Scientist: The target is a RING-type domain-containing protein from Thalassiosira oceanica: MSQDTTNGSNSVQPQAPAVPAAGPLPDAVTEAELMSSGHELPHEGYTCPLCCLPIALPITEQSAFQSCCMKGNCHGCVLASAKRGMAELCPFCRAPTPDSDAAELALIQKRVDAKDPVATEILARAYDSGDLGLQQDIPRAIELWTEAARLGDLNAHFNLGLRYFSGEGVEQDVARGTRHWQHSAIMGHPPSRFSLGAYEYHRANHELAVQHLMISAKMGCEQSLNFIKKMFMGGHATKAQYAEALKGYQIALEETKSPQREEAKAVFIGSD

The starting minibinder has 80 residues: MDKEFERYMEIAMKQLEKLAKKSGYSEEETEEAKEEVKKIVREKYKKIGSKEIVQNLVLGIAYYDDLDDFLDFFFDFIDF

This is the structural model for those sequences.
């Protein structure tokens, strides 16, 4: 397949298509703003609220997330809670960990009803993949990502960018997809910045690709660092550019370290 | 089981099949390419632990109109 399905062949309903007309293209972001903004990780979601240190990227593999509070804490703090006999409780509100998909979905839905952007994005992902006991519903996922992006969620912008760029679940619209990535990149979203860099590489805009990748590498994005390394090996980036990216990456990575996190590495294997 | 990873892998394999057909690959050659790409990405996913690898696979396939061009890119960048 994949089917570059616009919305005709697989699930046509008698009424209007399930995926609405795209609406206005997100506002243009100037090249100057693209290059001057988004060099710092957002504080929310990228700093552990318990130990106050930046969390290593990727966030989903370096922290535990609590659907009752829509907050995450680093694995060092998870270990600390376990040592205090509180491994099965939320470190923020002390609620027990949900014991079923239905219980977790109820917590998420409560926050969605309250217009929480993070919860809205999580529900979108669950509908997209058929998680948490939900039947897969891609049009519903697109609607929820659109609402989450409107509410300011950066992961929603990233995921909409991916879908508009690839044409999965929506009619392909590369301009709209890259605009979504630009909006989240200027707010410090590393996967969006990586994606802009990779896209510019595909367009043979190697200088611009390195500029985007450099920004995300300096935020601690290993994918961006490795991409620059490959570009250097292929003659599309300089040794000096790779050296600069490596130095910035190492500085960012060092800021994420603590004795608790080093101990936690022996307990956690960074998968899933 | 990571349902998001499997969702993106499914999307990628459908896209790869379409690209292979457009590029004149036989069904057998198409299945061989899919199997090899899938194996490599799953191995990398085990190491990295991030769904980003398979999201990037979806986008990478979408960049190309020819399977050979995509495979050249993919194998050049497989180590990151």

Where do they meet?

Colleague: The structures are modelled, so every effect on binding is a prediction, not a measurement. Binder helix 1 faces a charged target patch around Arg125, Asp128, Arg163 and Glu168. Helix 3 covers the target's Phe158, Leu162, Phe165 and Trp181, while helix 4 lies against its Tyr201, Phe227 and Lys230. Each mutant is compared with the template, the best design so far.

Scientist: What about Gln15 to Asn in binder helix 1? The glutamine only grazes target Ser166.

Colleague: It is predicted to impair binding severely, so the template stays. The mutant cannot be placed reliably on the target, and such a marginal contact doesn't explain why.

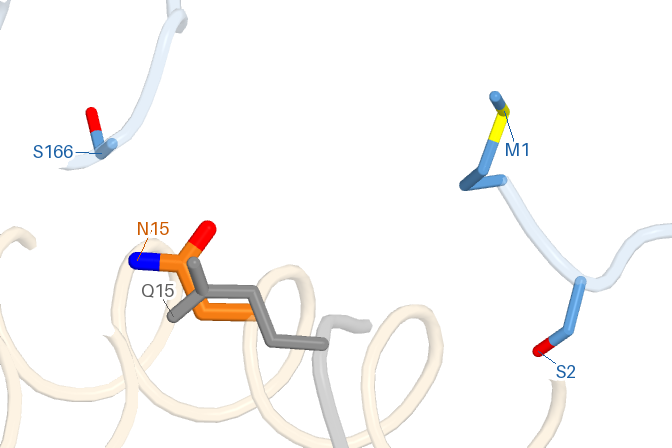
Gln15 to Asn with target Met1, Ser2 and Ser166; close-ups show old side chains in gray, new ones in orange and target residues in blue. Each close-up shows one of several predicted models, with close polar atoms joined by dashes; the text counts only contacts that most of the models share.

Scientist: And Ala20 to Gly, at a helix 1 position with no lasting target contact?

Colleague: That comes out ahead in the prediction and becomes the template. Glycine makes no lasting contact either, and binder Phe80 loses touch with target Phe227. The contacts leave the gain unexplained.

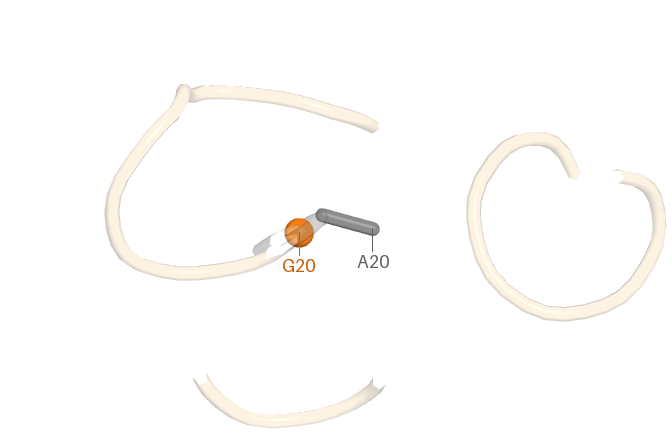
Ala20 to Gly, with no target residue near enough to draw.

Scientist: Take Glu31 to Asp, Glu52 to Gln, Gln55 to Ile and Phe73 to Leu. Glu31 has no target partner, and Glu52 brushes target Pro58, Pro191 and Gln223. Gln55 in helix 3 rests on target Phe158 and Leu162, and Phe73 in helix 4 on target His202 and Phe227.

Colleague: The calculation strongly disfavors this mutant, and it is dropped. No dependable arrangement emerges. Losing the aromatic ring or branching the side chain at 55 could spoil the fit, but neither is tested alone.

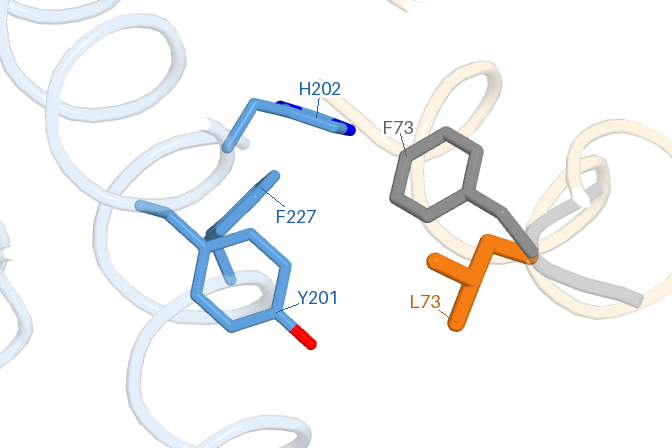
Phe73 to Leu, laid onto the earlier design's pose, with target Tyr201, His202 and Phe227.

Scientist: What of Lys51 to Val and Ala62 to Ser in helix 3? Only the alanine touches the target, at Phe165.

Colleague: The pair is predicted to improve binding and is carried forward. Ser62 still meets Phe165, and Val51 has no partner. Binder Ser50 now touches target Pro58, and binder Gln55 hydrogen-bonds to target Asn159, though helix 1 loses some packing. The benefit may come from a small shift in seating.

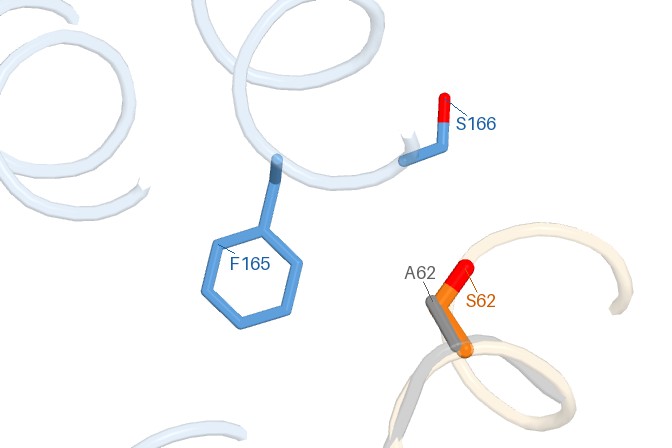
Ala62 to Ser with target Phe165 and Ser166.

Scientist: How about Lys3 to Arg with Phe77 to Ile? Lys3 in helix 1 hydrogen-bonds to the backbone of target Gly130 and touches Asp131. Phe77 in helix 4 nestles among target Tyr201, Phe227, Lys230 and Met231.

Colleague: This scores below the template and is set aside. Arg3 keeps both contacts and adds a salt bridge to Asp131, but Ile77 only skims Lys230. Losing the ring's broad packing probably outweighs the added charge pair.

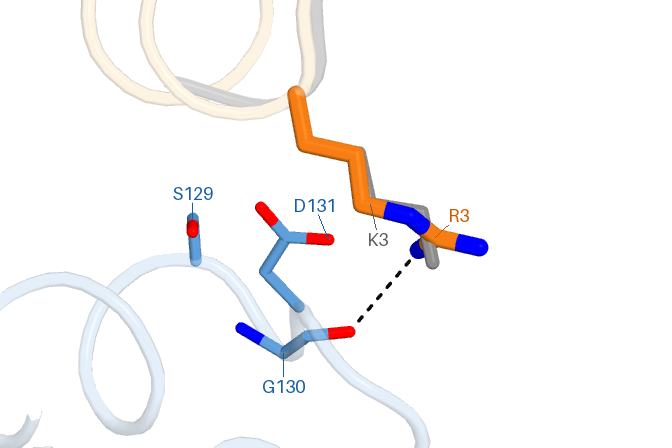
Lys3 to Arg with target Ser129, Gly130 and Asp131.

Scientist: Suppose Gln15 to Asn returns alongside Ala33 to Val, Gly60 to Ala and Tyr63 to Leu. Gln15 grazes target Ser166, while Ala33 and Gly60 lack partners. Tyr63 in helix 3 touches target Phe165, Tyr199 and His202, and hydrogen-bonds to the Tyr199 backbone.

Colleague: The combination is favored by the calculation, and all four edits enter the template. Leu63 keeps those neighbors, adds target Ala198 and makes a backbone hydrogen bond to His202. Asn15 bonds to the Ser166 backbone, while Val33 and Ala60 lack partners. Binder Tyr8 gains a hydrogen bond to target Asn159 as Gln55 loses its own. Leucine may suit this largely nonpolar patch, but no single edit can be credited, and the effect of Asn15 seems to depend on context.

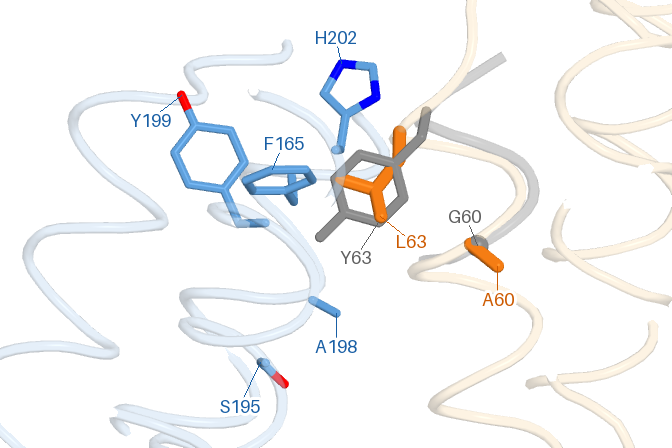
Tyr63 to Leu and Gly60 to Ala with target Phe165, Ser195, Ala198, Tyr199 and His202.

Scientist: What happens with Arg7 to Lys and Tyr8 to Gln in helix 1? Arg7 forms salt bridges with target Asp128 and Glu168 and bonds to the Asp128 backbone. Tyr8 lies against target Leu162 and Arg163, hydrogen-bonding to Asn159 and Arg163.

Colleague: They are predicted to be highly damaging and aren't kept. The binder's placement becomes uncertain. Lysine preserves the charge but lacks arginine's spread of hydrogen-bond donors, and glutamine lacks tyrosine's ring. Either loss might be responsible.

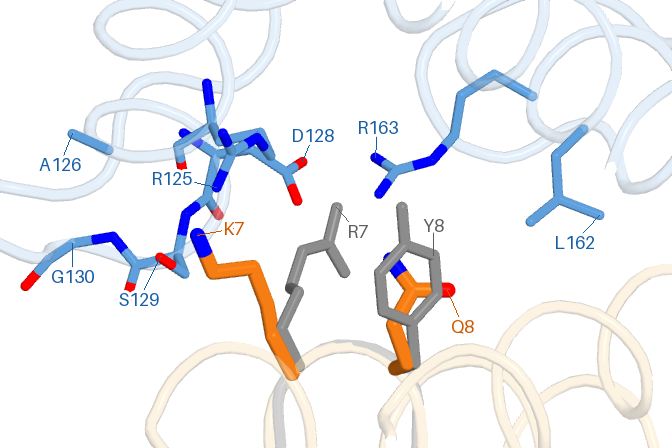
Arg7 to Lys and Tyr8 to Gln, laid onto the earlier design's pose, with target Arg125, Ala126, Asp128, Ser129, Gly130, Leu162 and Arg163.

Scientist: And Ile48 to Val with Ser50 to Asp? Ile48 in helix 2 just reaches target Glu61, and Ser50 in the following loop touches target Pro58.

Colleague: The prediction is about level, so the template stands. Both contacts persist, and Asp50 adds a hydrogen bond to target Thr60. A peripheral bond like this may do little more than replace one to water.

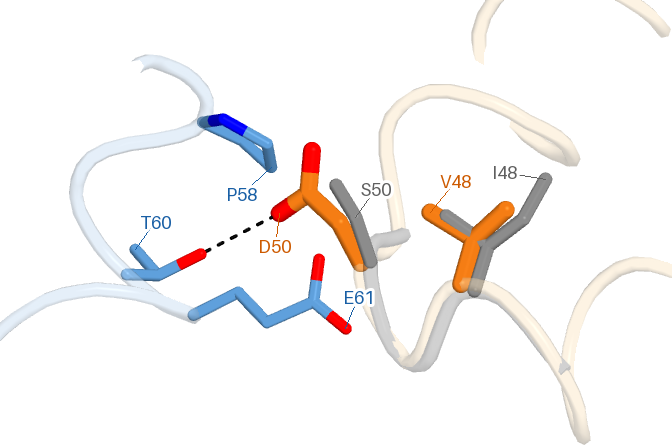
Ser50 to Asp and Ile48 to Val with target Pro58, Thr60 and Glu61.

Scientist: Consider Asn15 to Ser, Ile53 to Val, Ser62 to Ala and Phe75 to Tyr. Asn15 bonds to target Ser166, Ile53 brushes target Gln223, Ser62 meets target Phe165, and Phe75 has no partner.

Colleague: They are predicted to be tolerated, with no gain, and aren't adopted. Ser15 loses the hydrogen bond, while the others behave as before. That suggests neither this bond nor the hydroxyl at 62 is essential.

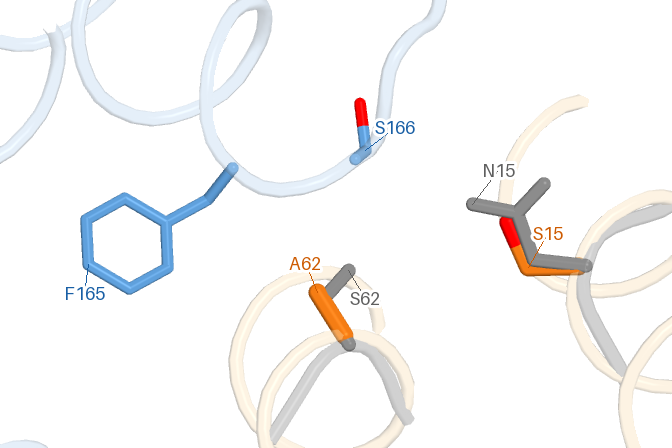
Ser62 to Ala and Asn15 to Ser with target Phe165 and Ser166.

Scientist: What about Lys3 to Gln, Tyr8 to Met, Asn56 to Lys and Leu63 to Trp? Lys3 meets target Gly130 and Asp131, Tyr8 bonds to target Asn159 and Arg163, and Leu63 occupies the patch by target Phe165. Asn56 in helix 3 touches target Phe194 and bonds to Gln223.

Colleague: This mutant comes out far behind in the prediction and is discarded. Its contacts are too uncertain to read. Tryptophan may crowd its site, and methionine cannot reproduce tyrosine's hydrogen bonds, but the causes can't be separated.

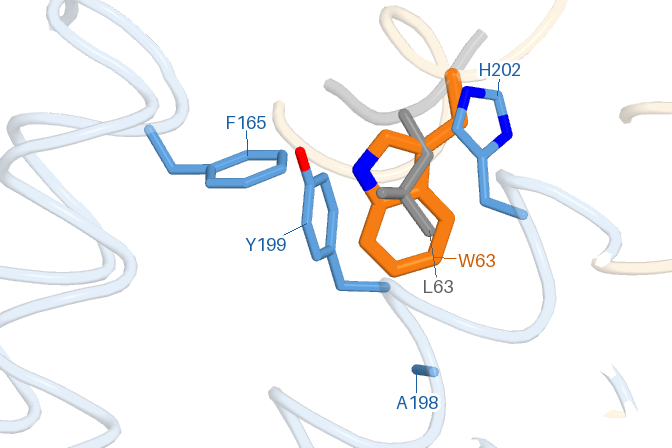
Leu63 to Trp with target Phe165, Ala198, Tyr199 and His202.

Scientist: And Ser26 to Thr with Asp76 to Leu? Ser26 is a loop residue without a partner, and Asp76 in helix 4 skims target Lys230.

Colleague: The mutant scores about even with the template, which stays. Thr26 finds no partner and Leu76 still only skims Lys230, so both positions probably contribute little.

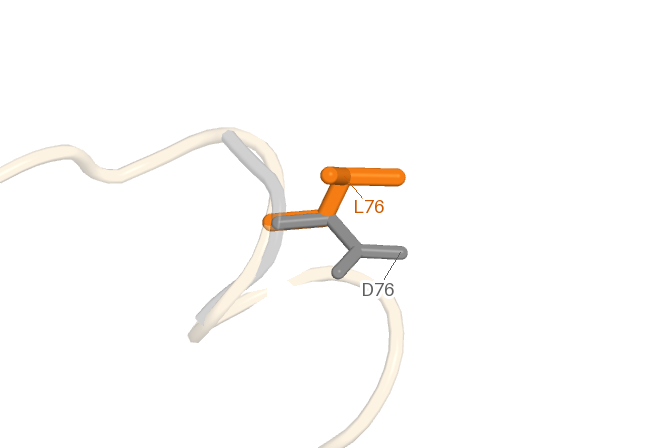
Asp76 to Leu, with no target residue near enough to draw.

Scientist: How do Ile11 to Asp and Phe77 to Leu fare? Ile11 in helix 1 leans on target Glu168, and Phe77 spans target Tyr201, Phe227, Lys230 and Met231.

Colleague: They are predicted to impair binding greatly, and neither is kept. Asp11 pairs with target Arg163 and bonds to Ser166, but sits beside negative Glu168, and binder Tyr8 loses its hold on Arg163. Leu77 retains only Phe227. Charge repulsion and reduced packing may both contribute.

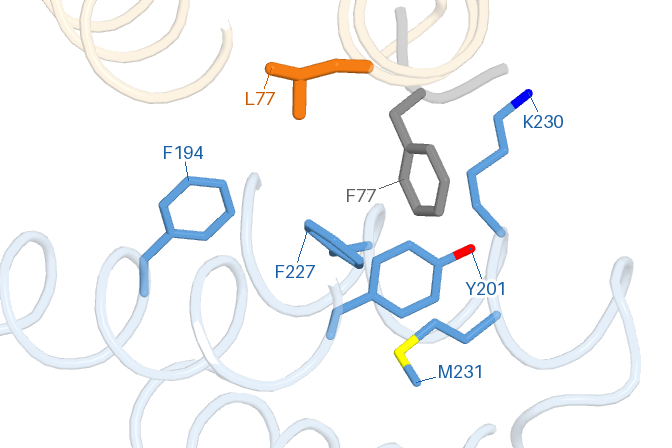
Phe77 to Leu with target Phe194, Tyr201, Phe227, Lys230 and Met231.

Scientist: Take Lys3 to Met, Glu4 to Ala, Arg7 to Glu and Asn15 to Leu, all in helix 1. Lys3 and Asn15 bond to the target backbone, Glu4 pairs with target Arg125, and Arg7 with target Asp128 and Glu168.

Colleague: The set is disfavored by the calculation, leaving the template unchanged. Those polar links disappear, though Met3 and Leu15 still touch the target. Glu7 pairs with target Arg163 and bonds to Gln136 but lies near negative Asp128, and binder Tyr8 again loses Arg163. The new links apparently don't repay the old network.

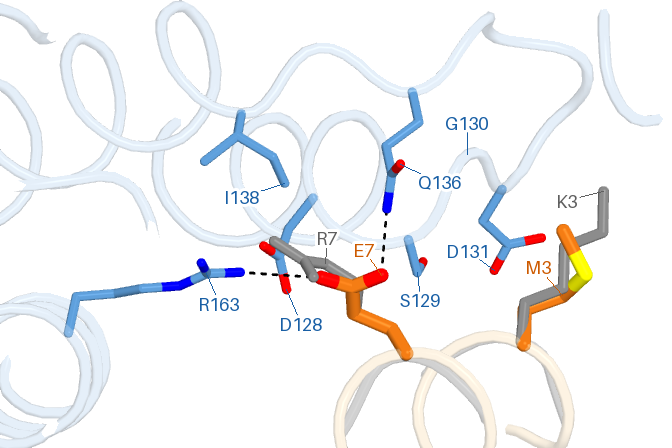
Arg7 to Glu and Lys3 to Met with target Asp128, Ser129, Gly130, Asp131, Gln136, Ile138 and Arg163.

Scientist: What of Lys39 to Asp, Val58 to Ile, Ser62 to Val and Leu63 to Ile? Lys39 in helix 2 has no partner. In helix 3, Val58 touches target Leu162, and Ser62 and Leu63 both meet target Phe165.

Colleague: This scores far below the template and is dropped. Ile63 keeps leucine's contacts, Val62 adds target Ser166, and Asp39 remains unpartnered. Ile58 only brushes Leu162 and Ser166, and binder Tyr8 loses target Leu162 and Arg163. Added bulk on helix 3 may push helix 1 out of position.

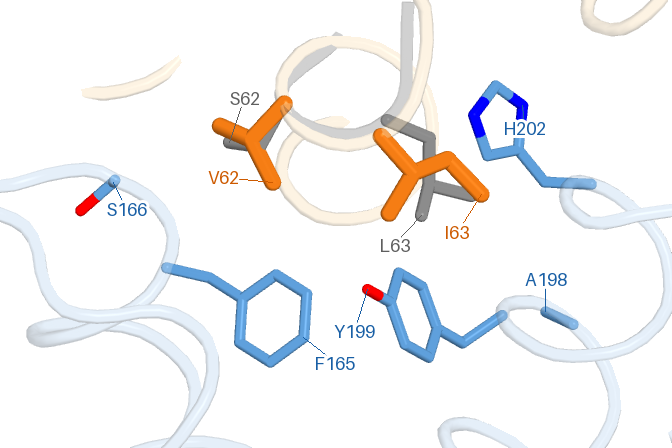
Leu63 to Ile and Ser62 to Val with target Phe165, Ser166, Ala198, Tyr199 and His202.

Scientist: Which design is best overall?

Colleague: The template carrying Gln15 to Asn, Ala20 to Gly, Ala33 to Val, Lys51 to Val, Gly60 to Ala, Ala62 to Ser and Tyr63 to Leu. It comes out far ahead of the start in the prediction, with a confidently modelled interface: MDKEFERYMEIAMKNLEKLGKKSGYSEEETEEVKEEVKKIVREKYKKIGSVEIVQNLVLAISLYDDLDDFLDFFFDFIDF

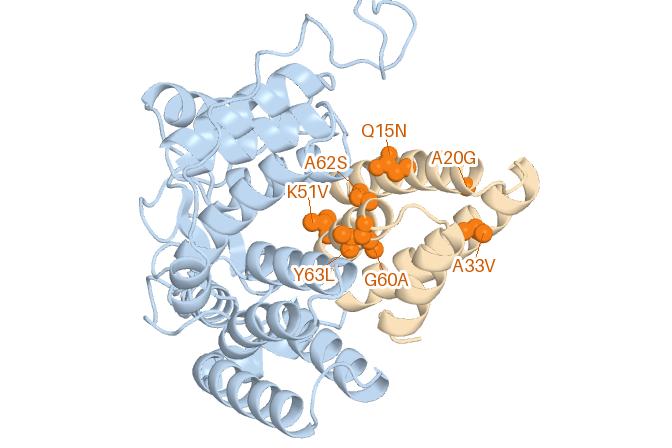
The whole final complex, with the target in pale blue, the binder in pale orange and side chains that differ from the start as orange spheres.

Scientist: So what does this target want from a binder?

Colleague: Most edits come in groups, so these preferences are inferred. On binder helix 1, the predictions favor Arg7 between target Asp128 and Glu168, and aromatic, hydrogen-bonding Tyr8 against target Leu162 and Arg163, supported by charged Lys3, Glu4 and Lys14. On helix 3, they favor polar Gln55 and Asn56, nonpolar Val58, Leu59 and Leu63, and a small serine or alanine at 62. On helix 4, they favor aromatic rings at 73 and 77 against target Tyr201 and Phe227. They disfavor combinations that put acids at 7 or 11, trade those rings for smaller aliphatic groups, crowd helix 3 or pull Tyr8 away from target Arg163.